Interviewer: Which surface of the target, the ascorbate-specific PTS system EIIA component, does this 90-residue minibinder cover? These are the two chains.
Target: MSSLNTILPREQIQVIEKMDSWQDAAKLAGQPLLKKGFITKNYIQSVIQSVNDYGPYMVIADYFALLHARPGEGVNHQSISLLVIKEPVDMLGKPVKIFMVLAAEDNQSHLDSLQKIMAIFMEPQNYQLILNGSKEEIITLFSERGIE
Starting binder: MKKEEKEKMEKVLKSYEKTYERLKSEDASPDIIAERIILADFRLYRVFYEYGGPKSVLKRLEKSIANRKSLNLESAREIIELARKFLEEQ

Here is the predicted structure of the unmutated complex.
Amino acid sequence: MSSLNTILPREQIQVIEKMDSWQDAAKLAGQPLLKKGFITKNYIQSVIQSVNDYGPYMVIADYFALLHARPGEGVNHQSISLLVIKEPVDMLGKPVKIFMVLAAEDNQSHLDSLQKIMAIFMEPQNYQLILNGSKEEIITLFSERGIE
Amino acid sequence: MKKEEKEKMEKVLKSYEKTYERLKSEDASPDIIAERIILADFRLYRVFYEYGGPKSVLKRLEKSIANRKSLNLESAREIIELARKFLEEQ
Repeated sequence: MSSLNTILPREQIQVIEKMDSWQDAAKLAGQPLLKKGFITKNYIQSVIQSVNDYGPYMVIADYFALLHARPGEGVNHQSISLLVIKEPVDMLGKPVKIFMVLAAEDNQSHLDSLQKIMAIFMEPQNYQLILNGSKEEIITLFSERGIE
Repeated sequence: MKKEEKEKMEKVLKSYEKTYERLKSEDASPDIIAERIILADFRLYRVFYEYGGPKSVLKRLEKSIANRKSLNLESAREIIELARKFLEEQ
């Protein structure tokens, strides 16, 4: 079934109260992956540059930005990180609380990760828990999904 | 159904249709189609779920997102037909 707890462990999940800008949010969201060497600095800069160039297309639902760039470039290992900010951050006119970074080594692992992420966020109870829950509740959600 | 709710569903469906037409006109590769469709499926699902879209459309989108073989132009066209029929009946 889903193995998201393997690629989204607790050290790659962050919950904070506020952030001044979406660019800082993107950098913070990517930092656990950068620290582990799973991505390079160029990966997060590519995400930010793409949003600057094309607008906030990475906001894929209310309060939810799925931050991703082309598979392979700046990616050393398939990985996912999650940053939840309790106060909405303005992202070019769209309020965002959930900043999820998706890094994939190739097109196939990219699509596989997208399917797993979408399945979780399609469930209203999961979506609301991620939006409003405590860090420990969010960590538990992803641990339970990975056990299956 | 409230006018505002229908307008939100109509807006996201038009965006979905635009994605479909662009992918078709560009003769996009299967990988690009699958990526663009799953994101469009998700956007459509969230709006239709929030604003009272029919179970037939919601279940079809769930199936599309969960099944890699359904991330194609034919399945997207079928979703459009279902969603458009619902909105025209409102």

Designer: Mostly a helical face of the target. Leu111, Leu114, Met118 and Met122 give it a greasy character, while Asn107, His110, Gln115 and Glu123 add polar or charged spots. Pro124 and Tyr127 lie toward one end, and loop residues Ile60, Ala61 and His68 complete the site. The binder's second helix does most of the covering, helped by its third helix and the loop after it. All of this is computed: the structures and every binding effect we discuss are predictions, and nothing has been measured.

Interviewer: Trial 1 changes three binder residues: Arg46 to Ala, Arg68 to Glu and Leu71 to Val. Relative to the best design so far, which is the start, would they be expected to raise or lower binding?

Designer: Lower it, most likely, and by a wide margin, so the start stands. Arg46 packed against the target's Tyr127, and Ala46 reaches nothing steadily. Arg68 packed on Leu111, paired with Asp112 and hydrogen-bonded to Gln115; Glu68 only grazes Leu111 and Gln115. Val71 makes slight contact at best, as Leu71 did. One likely factor is glutamate's negative charge near Asp112, but the three substitutions can't be separated.

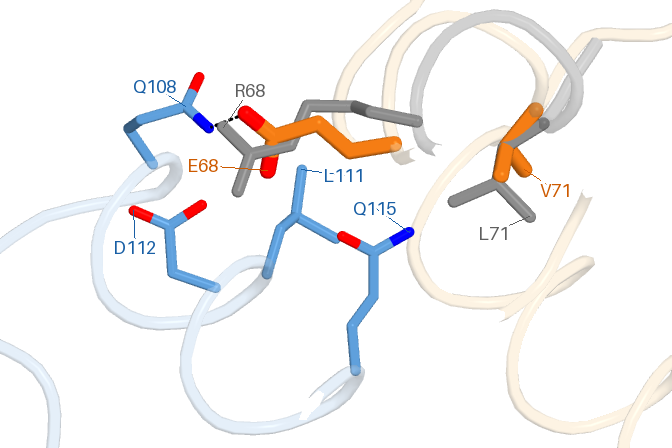
Arg68 to Glu and Leu71 to Val near target residues Gln108, Leu111, Asp112 and Gln115, with the old side chains gray, the new ones orange and the target blue. Each close-up shows one of several predicted models, with close polar atoms joined by dashes; the text goes by what most predictions agree on, which may be fewer bonds.

Interviewer: Trial 2 also starts from the original, with Leu39 to Ile and Arg68 to Pro. What does the pair do to affinity for the target?

Designer: Raises it, by prediction, so Ile39 and Pro68 are carried forward. Pro68 gives up the salt bridge with the target's Asp112 but still packs on Leu111 and Gln115. Ile39 touches its surroundings as lightly as Leu39 did, and the binder's Asp31 gains a hydrogen bond to Asn107. Perhaps the uncharged contact at 68 suits this spot well enough without the salt bridge, though the gain belongs to the pair.

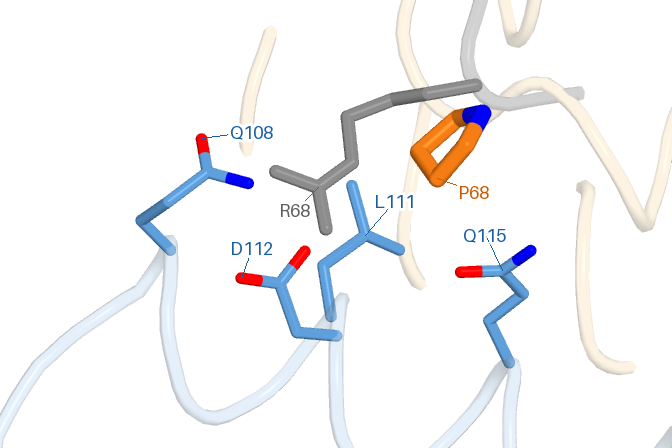
Arg68 to Pro beside target residues Gln108, Leu111, Asp112 and Gln115.

Interviewer: Trial 3 combines Ile38 to Asn, Arg46 to Met and Leu71 to Val. In which direction is affinity predicted to shift?

Designer: Downward, and far. Ile38 packed on the target's Leu111, Leu114 and Gln115; Asn38 merely brushes Leu111 and Met118. Met46 swaps Tyr127 for Ala61, and Val71 loses Leu71's packing on Leu111. A polar asparagine probably suits the greasy patch under position 38 poorly, but the other two changes may share the blame. The best design so far is unchanged.

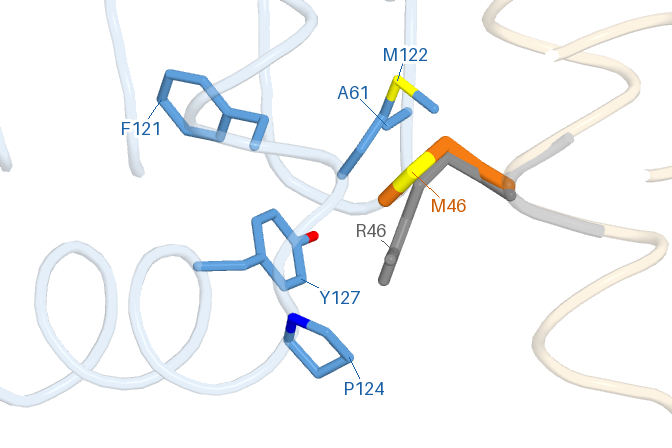
Arg46 to Met near target residues Ala61, Phe121, Met122, Pro124 and Tyr127.

Interviewer: Trial 4 has Asp31 to Leu, Arg46 to Glu and Pro68 to Trp. Would binding be expected to rise or fall?

Designer: Fall, most likely, and heavily; none of the three is kept. Leu31 still packs on the target's Asn107 and adds Leu111, but it cannot replace aspartate's hydrogen bond to Asn107, which may be part of the cost. Glu46 still packs on Tyr127, and Trp68 adds Asp112 to proline's contacts. Elsewhere, the binder's Arg43 loses its hydrogen bonds to the backbone of Tyr57 and Val59.

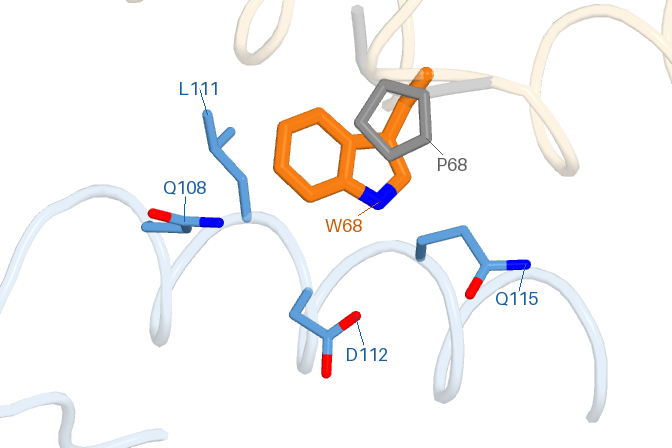
Pro68 to Trp against target residues Gln108, Leu111, Asp112 and Gln115.

Interviewer: Trial 5 is Tyr45 to Arg with Ile65 to Val. What does that do to affinity?

Designer: Lowers it, according to the model, so both are dropped. The contacts don't explain why. Arg45 still packs on the target's Met122, as Tyr45 did. Val65 keeps Met122 and adds Met118, plus a hydrogen bond from its own backbone to Gln115. The one listed loss is Arg43's hydrogen bond to the backbone of Val59.

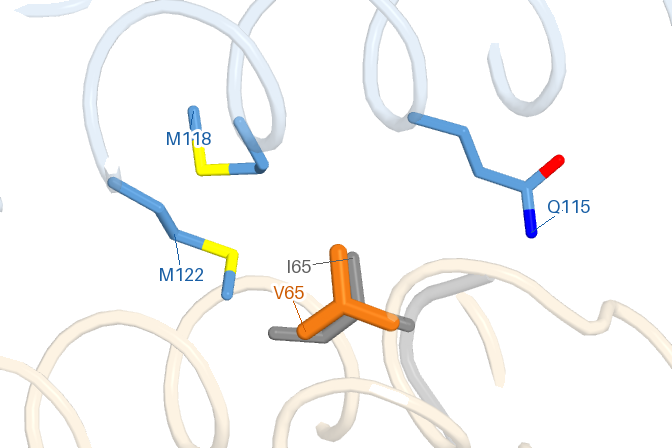
Ile65 to Val near target residues Gln115, Met118 and Met122.

Interviewer: Trial 6 pairs Arg43 to Val with Ala66 to Ser. Which way should affinity move?

Designer: Neither way; it is predicted to stay about the same, and the best design so far is kept. Val43 loses arginine's hydrogen bonds to the backbone of the target's Tyr57 and Val59 but still packs on Ile60. Ser66 grazes Gln115 just as Ala66 did. Those hydrogen bonds may therefore be worth little overall.

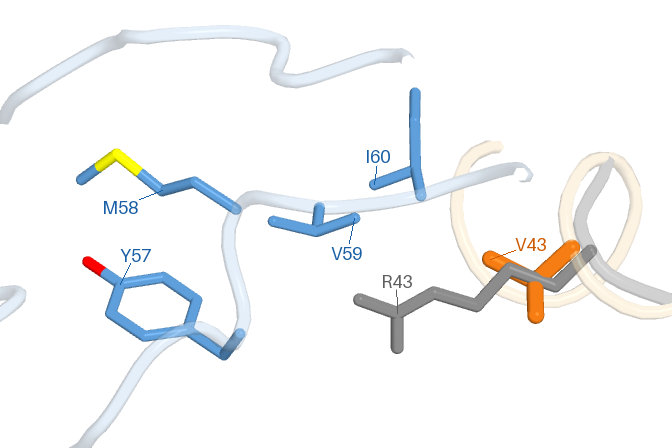
Arg43 to Val beside target residues Tyr57, Met58, Val59 and Ile60.

Interviewer: Trial 7 tries Arg43 to Asn and Tyr49 to Lys. Relative to the best design so far, is binding expected to rise or fall?

Designer: Neither; it would probably hold level, and nothing is carried forward. Asn43 trades arginine's bonds for one to the backbone of the target's Ile60. Lys49 keeps packing on Pro124 and forms a salt bridge with Glu123. The binder's Glu35 also gains a hydrogen bond to His68, while Phe42 loses Ile60 and Glu62 loses Met122. Gains and losses plausibly cancel.

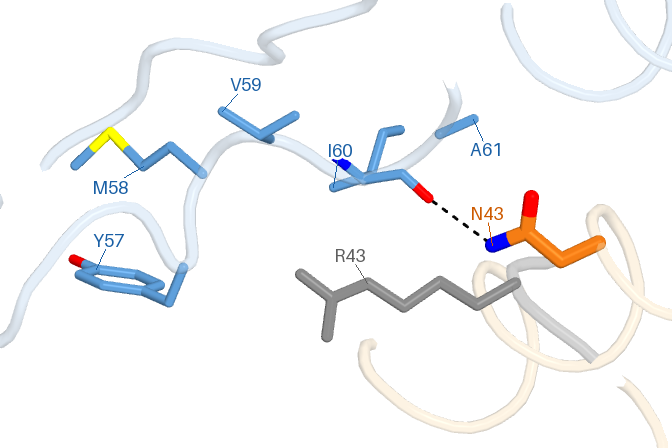
Arg43 to Asn near target residues Tyr57, Met58, Val59, Ile60 and Ala61.

Interviewer: Trial 8 puts in Ile39 to Tyr and Arg43 to Met. What happens to affinity?

Designer: It drops, by prediction, despite more contact. Tyr39 packs on the target's Ile60, Leu66, His68, Leu114 and Met118 and hydrogen-bonds to His68, where Ile39 only skimmed the surface. Met43 keeps Ile60 but loses the backbone hydrogen bonds, a loss that Val43 bore without penalty. Tyrosine's bulk at 39 is thus the likelier problem, though not a proven one. Ile39 and Arg43 stay.

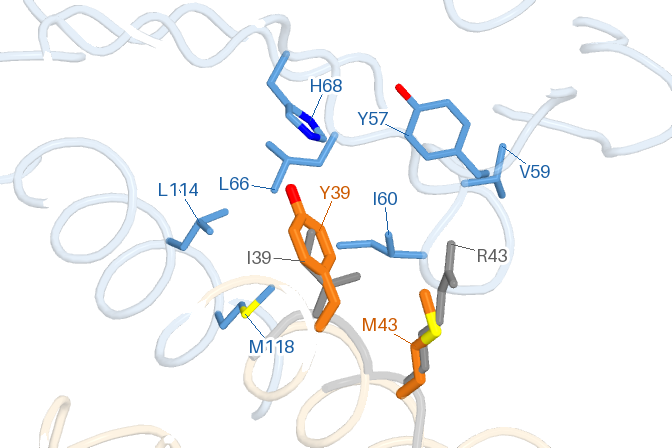
Ile39 to Tyr and Arg43 to Met near target residues Tyr57, Val59, Ile60, Leu66, His68, Leu114 and Met118.

Interviewer: Trial 9 joins Phe42 to Ala, Arg43 to Asn and Ala66 to Tyr. Predict the direction for affinity.

Designer: Upward, so all three join the best design so far. Ala42 gives up phenylalanine's packing on the target's Ile60, Ala61, Phe64 and Phe121 but keeps Met118 and Met122. Asn43 bonds to the backbone of Ile60, and Tyr66 newly packs on Ala119 and Met122. The binder's Glu35 gains a hydrogen bond to His68, and Ile39 now packs on Leu114. Asn43 came out neutral beside Lys49, so the gain may lie more with Ala42, Tyr66 or both; no trial separates them.

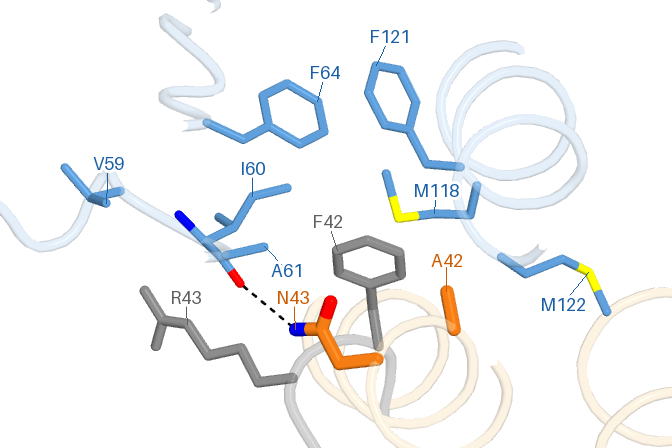
Phe42 to Ala and Arg43 to Asn near target residues Val59, Ile60, Ala61, Phe64, Met118, Phe121 and Met122.

Interviewer: Building on that, trial 10 makes Tyr49 to Asp, Glu50 to Ile and Ile65 to Lys. Should binding go up or down?

Designer: Down, most likely, so the three are discarded. Asp49 still packs on the target's Pro124 but sits near Glu123, and two negative charges there probably repel. Ile50 keeps Pro124 and Lys65 keeps Met122. Further off, the binder's Asp31 loses its hydrogen bond to Asn107, and Glu35 loses the one to His68. The shares are unknown.

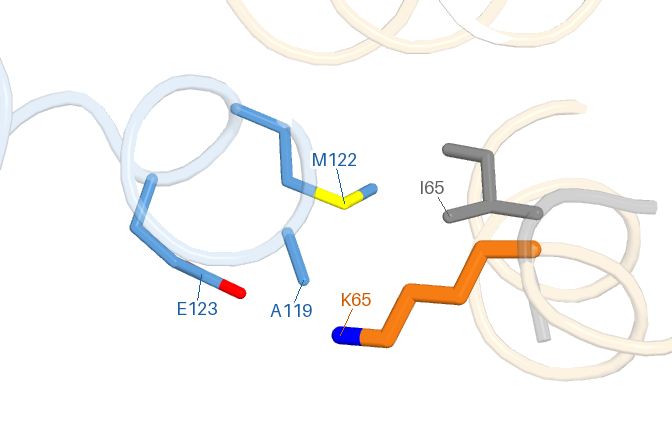
Ile65 to Lys near target residues Ala119, Met122 and Glu123.

Interviewer: Trial 11 is Ile38 to Tyr, Ile65 to Tyr and Tyr66 to Met. What does it do to affinity?

Designer: Lowers it sharply, in the model's estimate, and the earlier residues remain. Tyr38 keeps Leu114, Gln115 and Met118 on the target and adds a hydrogen bond to the backbone of Gln115. Tyr65 packs on Ala119 and Met122, but Met66 loses both of those. The binder's Ala34 and Leu71 also come off Leu111. Two bulky tyrosines may disturb the fit around them.

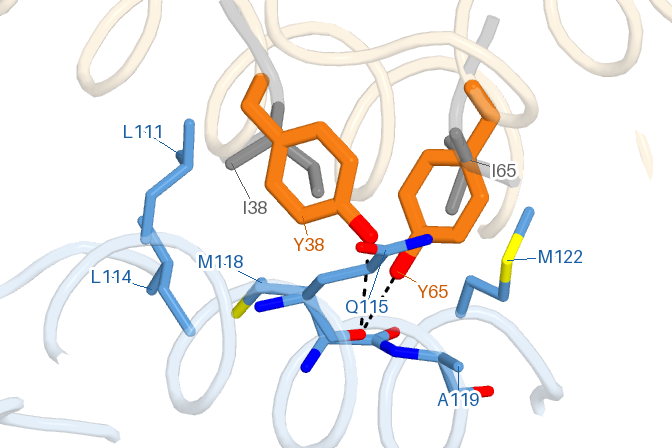
Ile38 to Tyr and Ile65 to Tyr near target residues Leu111, Leu114, Gln115, Met118, Ala119 and Met122.

Interviewer: Trial 12 offers Ile38 to Leu and Tyr66 to Lys. Which direction?

Designer: Neither direction; affinity is expected to stay put, and the best design so far keeps Ile38 and Tyr66. Leu38 packs on the same target residues, Leu114, Gln115 and Met118, as fits a side chain of similar size and greasiness. Lys66 drops Ala119 and Met122, leaving only a light touch on Gln115. Meanwhile the binder's Pro68 gains Leu111 and Gln115, which may compensate.

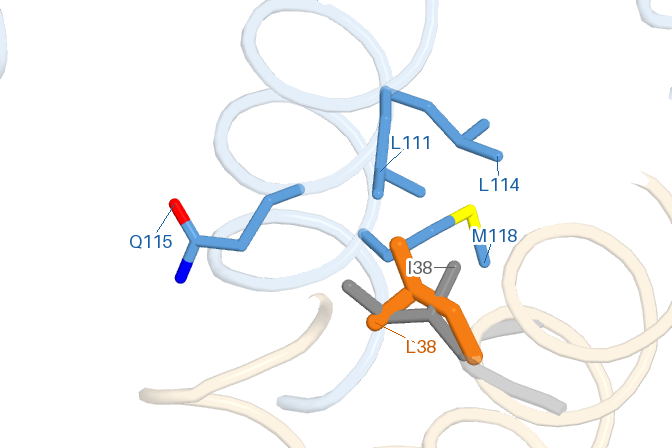
Ile38 to Leu against target residues Leu111, Leu114, Gln115 and Met118.

Interviewer: Trial 13 has Asp31 to Ser, Arg46 to Leu and Tyr66 to Phe. Is binding predicted to rise or fall?

Designer: Fall, and by a lot, so all three are rejected. Ser31 still packs on the target's Asn107 but loses the hydrogen bond. Leu46 keeps Met122, Pro124 and Tyr127 but loses arginine's packing on Glu123 and its hydrogen bond to the backbone of Phe121. Phe66 keeps tyrosine's contacts and adds Gln115. The lost polar interactions at 31 and 46 are the likelier causes, in unknown proportion.

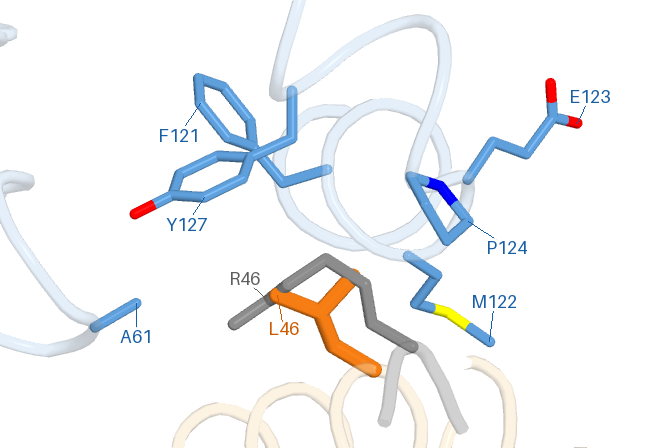
Arg46 to Leu near target residues Ala61, Phe121, Met122, Glu123, Pro124 and Tyr127.

Interviewer: Trial 14 shrinks two side chains, Ile38 to Ser and Ile65 to Ala. What is the effect on affinity?

Designer: A large predicted loss; both isoleucines stay. Ser38 only skims the target's Leu114, Gln115 and Met118, where Ile38 packed firmly. Ala65 still reaches Met122. The binder's Asp31 also shifts from Asn107 to Leu111. A small, polar serine probably fills the greasy patch badly, though Ala65 may contribute.

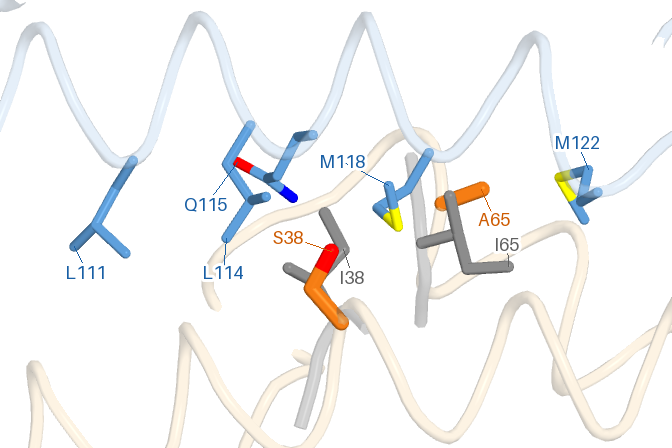
Ile38 to Ser and Ile65 to Ala near target residues Leu111, Leu114, Gln115, Met118 and Met122.

Interviewer: Trial 15 takes Asp31 to Ser, Arg46 to Ile and Ile65 to His. Where does affinity go?

Designer: Down, steeply, by prediction, and the best design so far holds. The model can't place this variant reliably on the target, so there are no new contacts to read. At stake are Asp31's hydrogen bond to Asn107, Arg46's to the backbone of Phe121, and Ile65's packing on Met122. Losing polar partners at 31 and 46 may matter, as in trial 13.

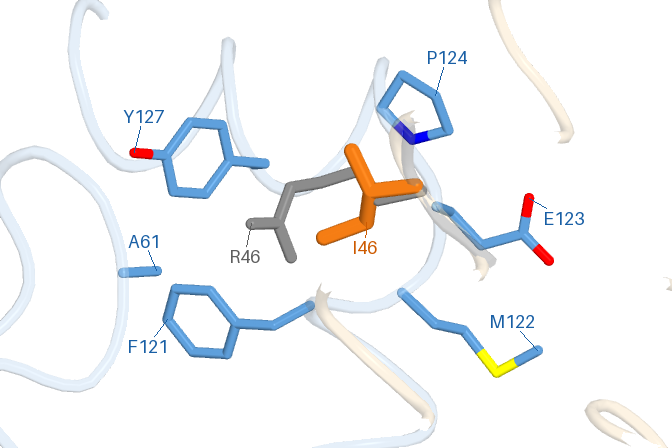
Arg46 to Ile laid onto the earlier design's pose, near target residues Ala61, Phe121, Met122, Glu123, Pro124 and Tyr127.

Interviewer: Trial 16 is Ile39 to Ala, Arg46 to Ala and Tyr49 to Val. Would you expect stronger or weaker binding?

Designer: Much weaker, most likely, so nothing changes. Again the predicted placement is too uncertain to give contacts. The original side chains cover the target's Ile60, Leu114 and Met118 from 39, Met122 through Tyr127 from 46, and Pro124 from 49. All three replacements are smaller, so lost coverage is a reasonable guess.

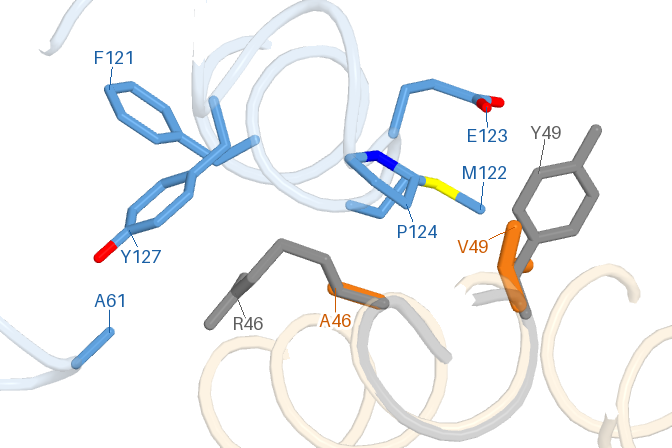
Arg46 to Ala and Tyr49 to Val laid onto the earlier design's pose, near target residues Ala61, Phe121, Met122, Glu123, Pro124 and Tyr127.

Interviewer: Trial 17 enlarges two side chains, Ile38 to Phe and Ala42 to Tyr. What does that do?

Designer: Lowers affinity greatly, the model suggests, and both are refused. It finds no dependable position for the variant. Ile38 packs on the target's Leu114, Gln115 and Met118, and Ala42 on Met118 and Met122, so the two are neighbors over Met118. Two large rings there may simply crowd.

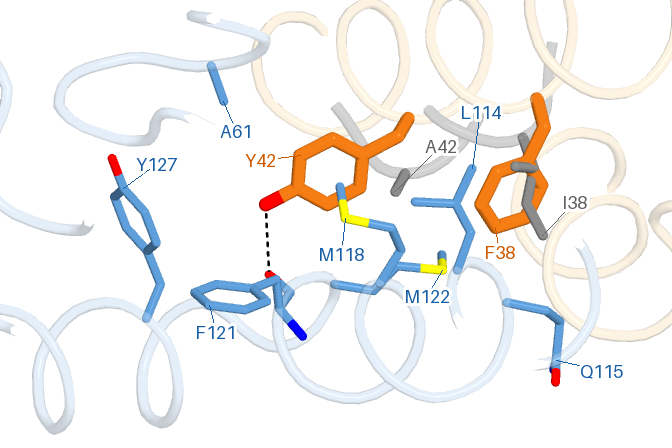
Ile38 to Phe and Ala42 to Tyr near target residues Ala61, Leu114, Gln115, Met118, Phe121, Met122 and Tyr127.

Interviewer: Trial 18 pairs Ile39 to Met with Tyr66 to His. Which way does affinity shift?

Designer: Downward, by prediction, so Ile39 and Tyr66 remain. Met39 packs on the same target residues, Ile60, Leu114 and Met118. His66 only grazes Ala119 and Met122, yet Lys66 lost those contacts in a trial that came out level. The contacts therefore don't settle the cause.

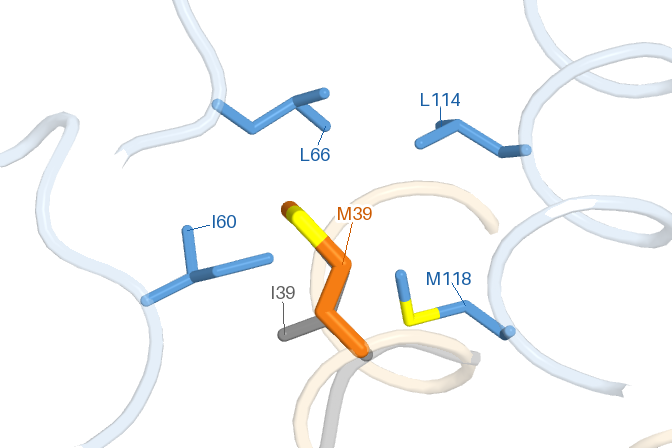
Ile39 to Met against target residues Ile60, Leu66, Leu114 and Met118.

Interviewer: Trial 19 makes Glu35 to Met and Ile38 to Thr. Up or down for binding?

Designer: Down, most likely, and far; neither is adopted. Met35 packs on the target's Asn107, His110 and Leu114 but loses glutamate's hydrogen bonds to His68 and His110, a plausible part of the cost. Thr38 keeps Ile38's contacts, though it is more polar. The pair can't be divided.

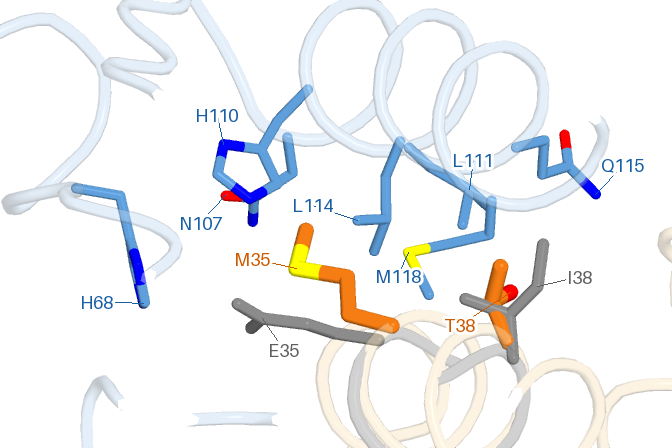
Glu35 to Met and Ile38 to Thr near target residues His68, Asn107, His110, Leu111, Leu114, Gln115 and Met118.

Interviewer: So which design comes out on top?

Designer: The one from trial 9, predicted to bind far better than the start. It carries Leu39 to Ile, Phe42 to Ala, Arg43 to Asn, Ala66 to Tyr and Arg68 to Pro.
Best design: MKKEEKEKMEKVLKSYEKTYERLKSEDASPDIIAERIIIADANLYRVFYEYGGPKSVLKRLEKSIYNPKSLNLESAREIIELARKFLEEQ

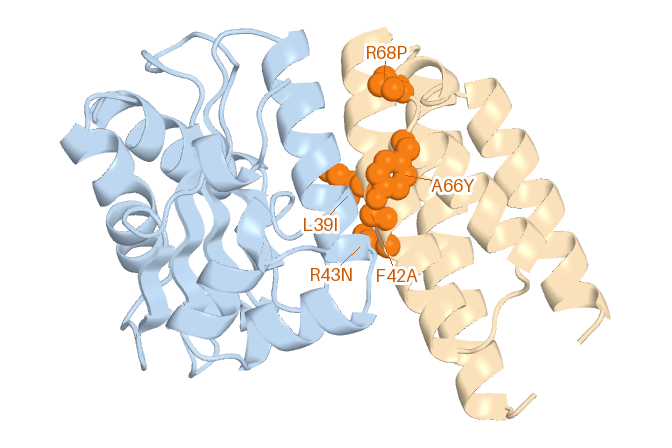
The whole final complex, with the target pale blue, the binder pale orange and the side chains that differ from the start shown as orange spheres.

Interviewer: What, then, does this target want from a binder?

Designer: The predictions favor a greasy, mid-sized side chain at 38, over the target's Leu114, Gln115 and Met118. Isoleucine and leucine do equally well, while every trial with a polar or aromatic residue there falls far behind. Position 39 favors isoleucine over tyrosine, methionine or alanine, and 42 seems to prefer small alanine to a large ring.

Polar anchors matter too. They favor Asp31 facing Asn107, Glu35 facing His68 and His110, and Arg46 reaching the Phe121 backbone and Glu123. Every trial replacing one of these does far worse, but always alongside other changes, so each one's own weight is uncertain.

Position 43 is forgiving: valine and asparagine both pass. At 49, tyrosine or lysine looks acceptable, while a negative charge near Glu123 is best avoided. Ile65 is worth keeping, since no trial that changes it holds level. Tyr66 belongs to the best design, but lysine there came out even. At 68, proline is favored over glutamate or tryptophan, again with company in every trial. In short, the predictions favor filling the greasy strip without crowding it, and keeping the polar anchors at its edges.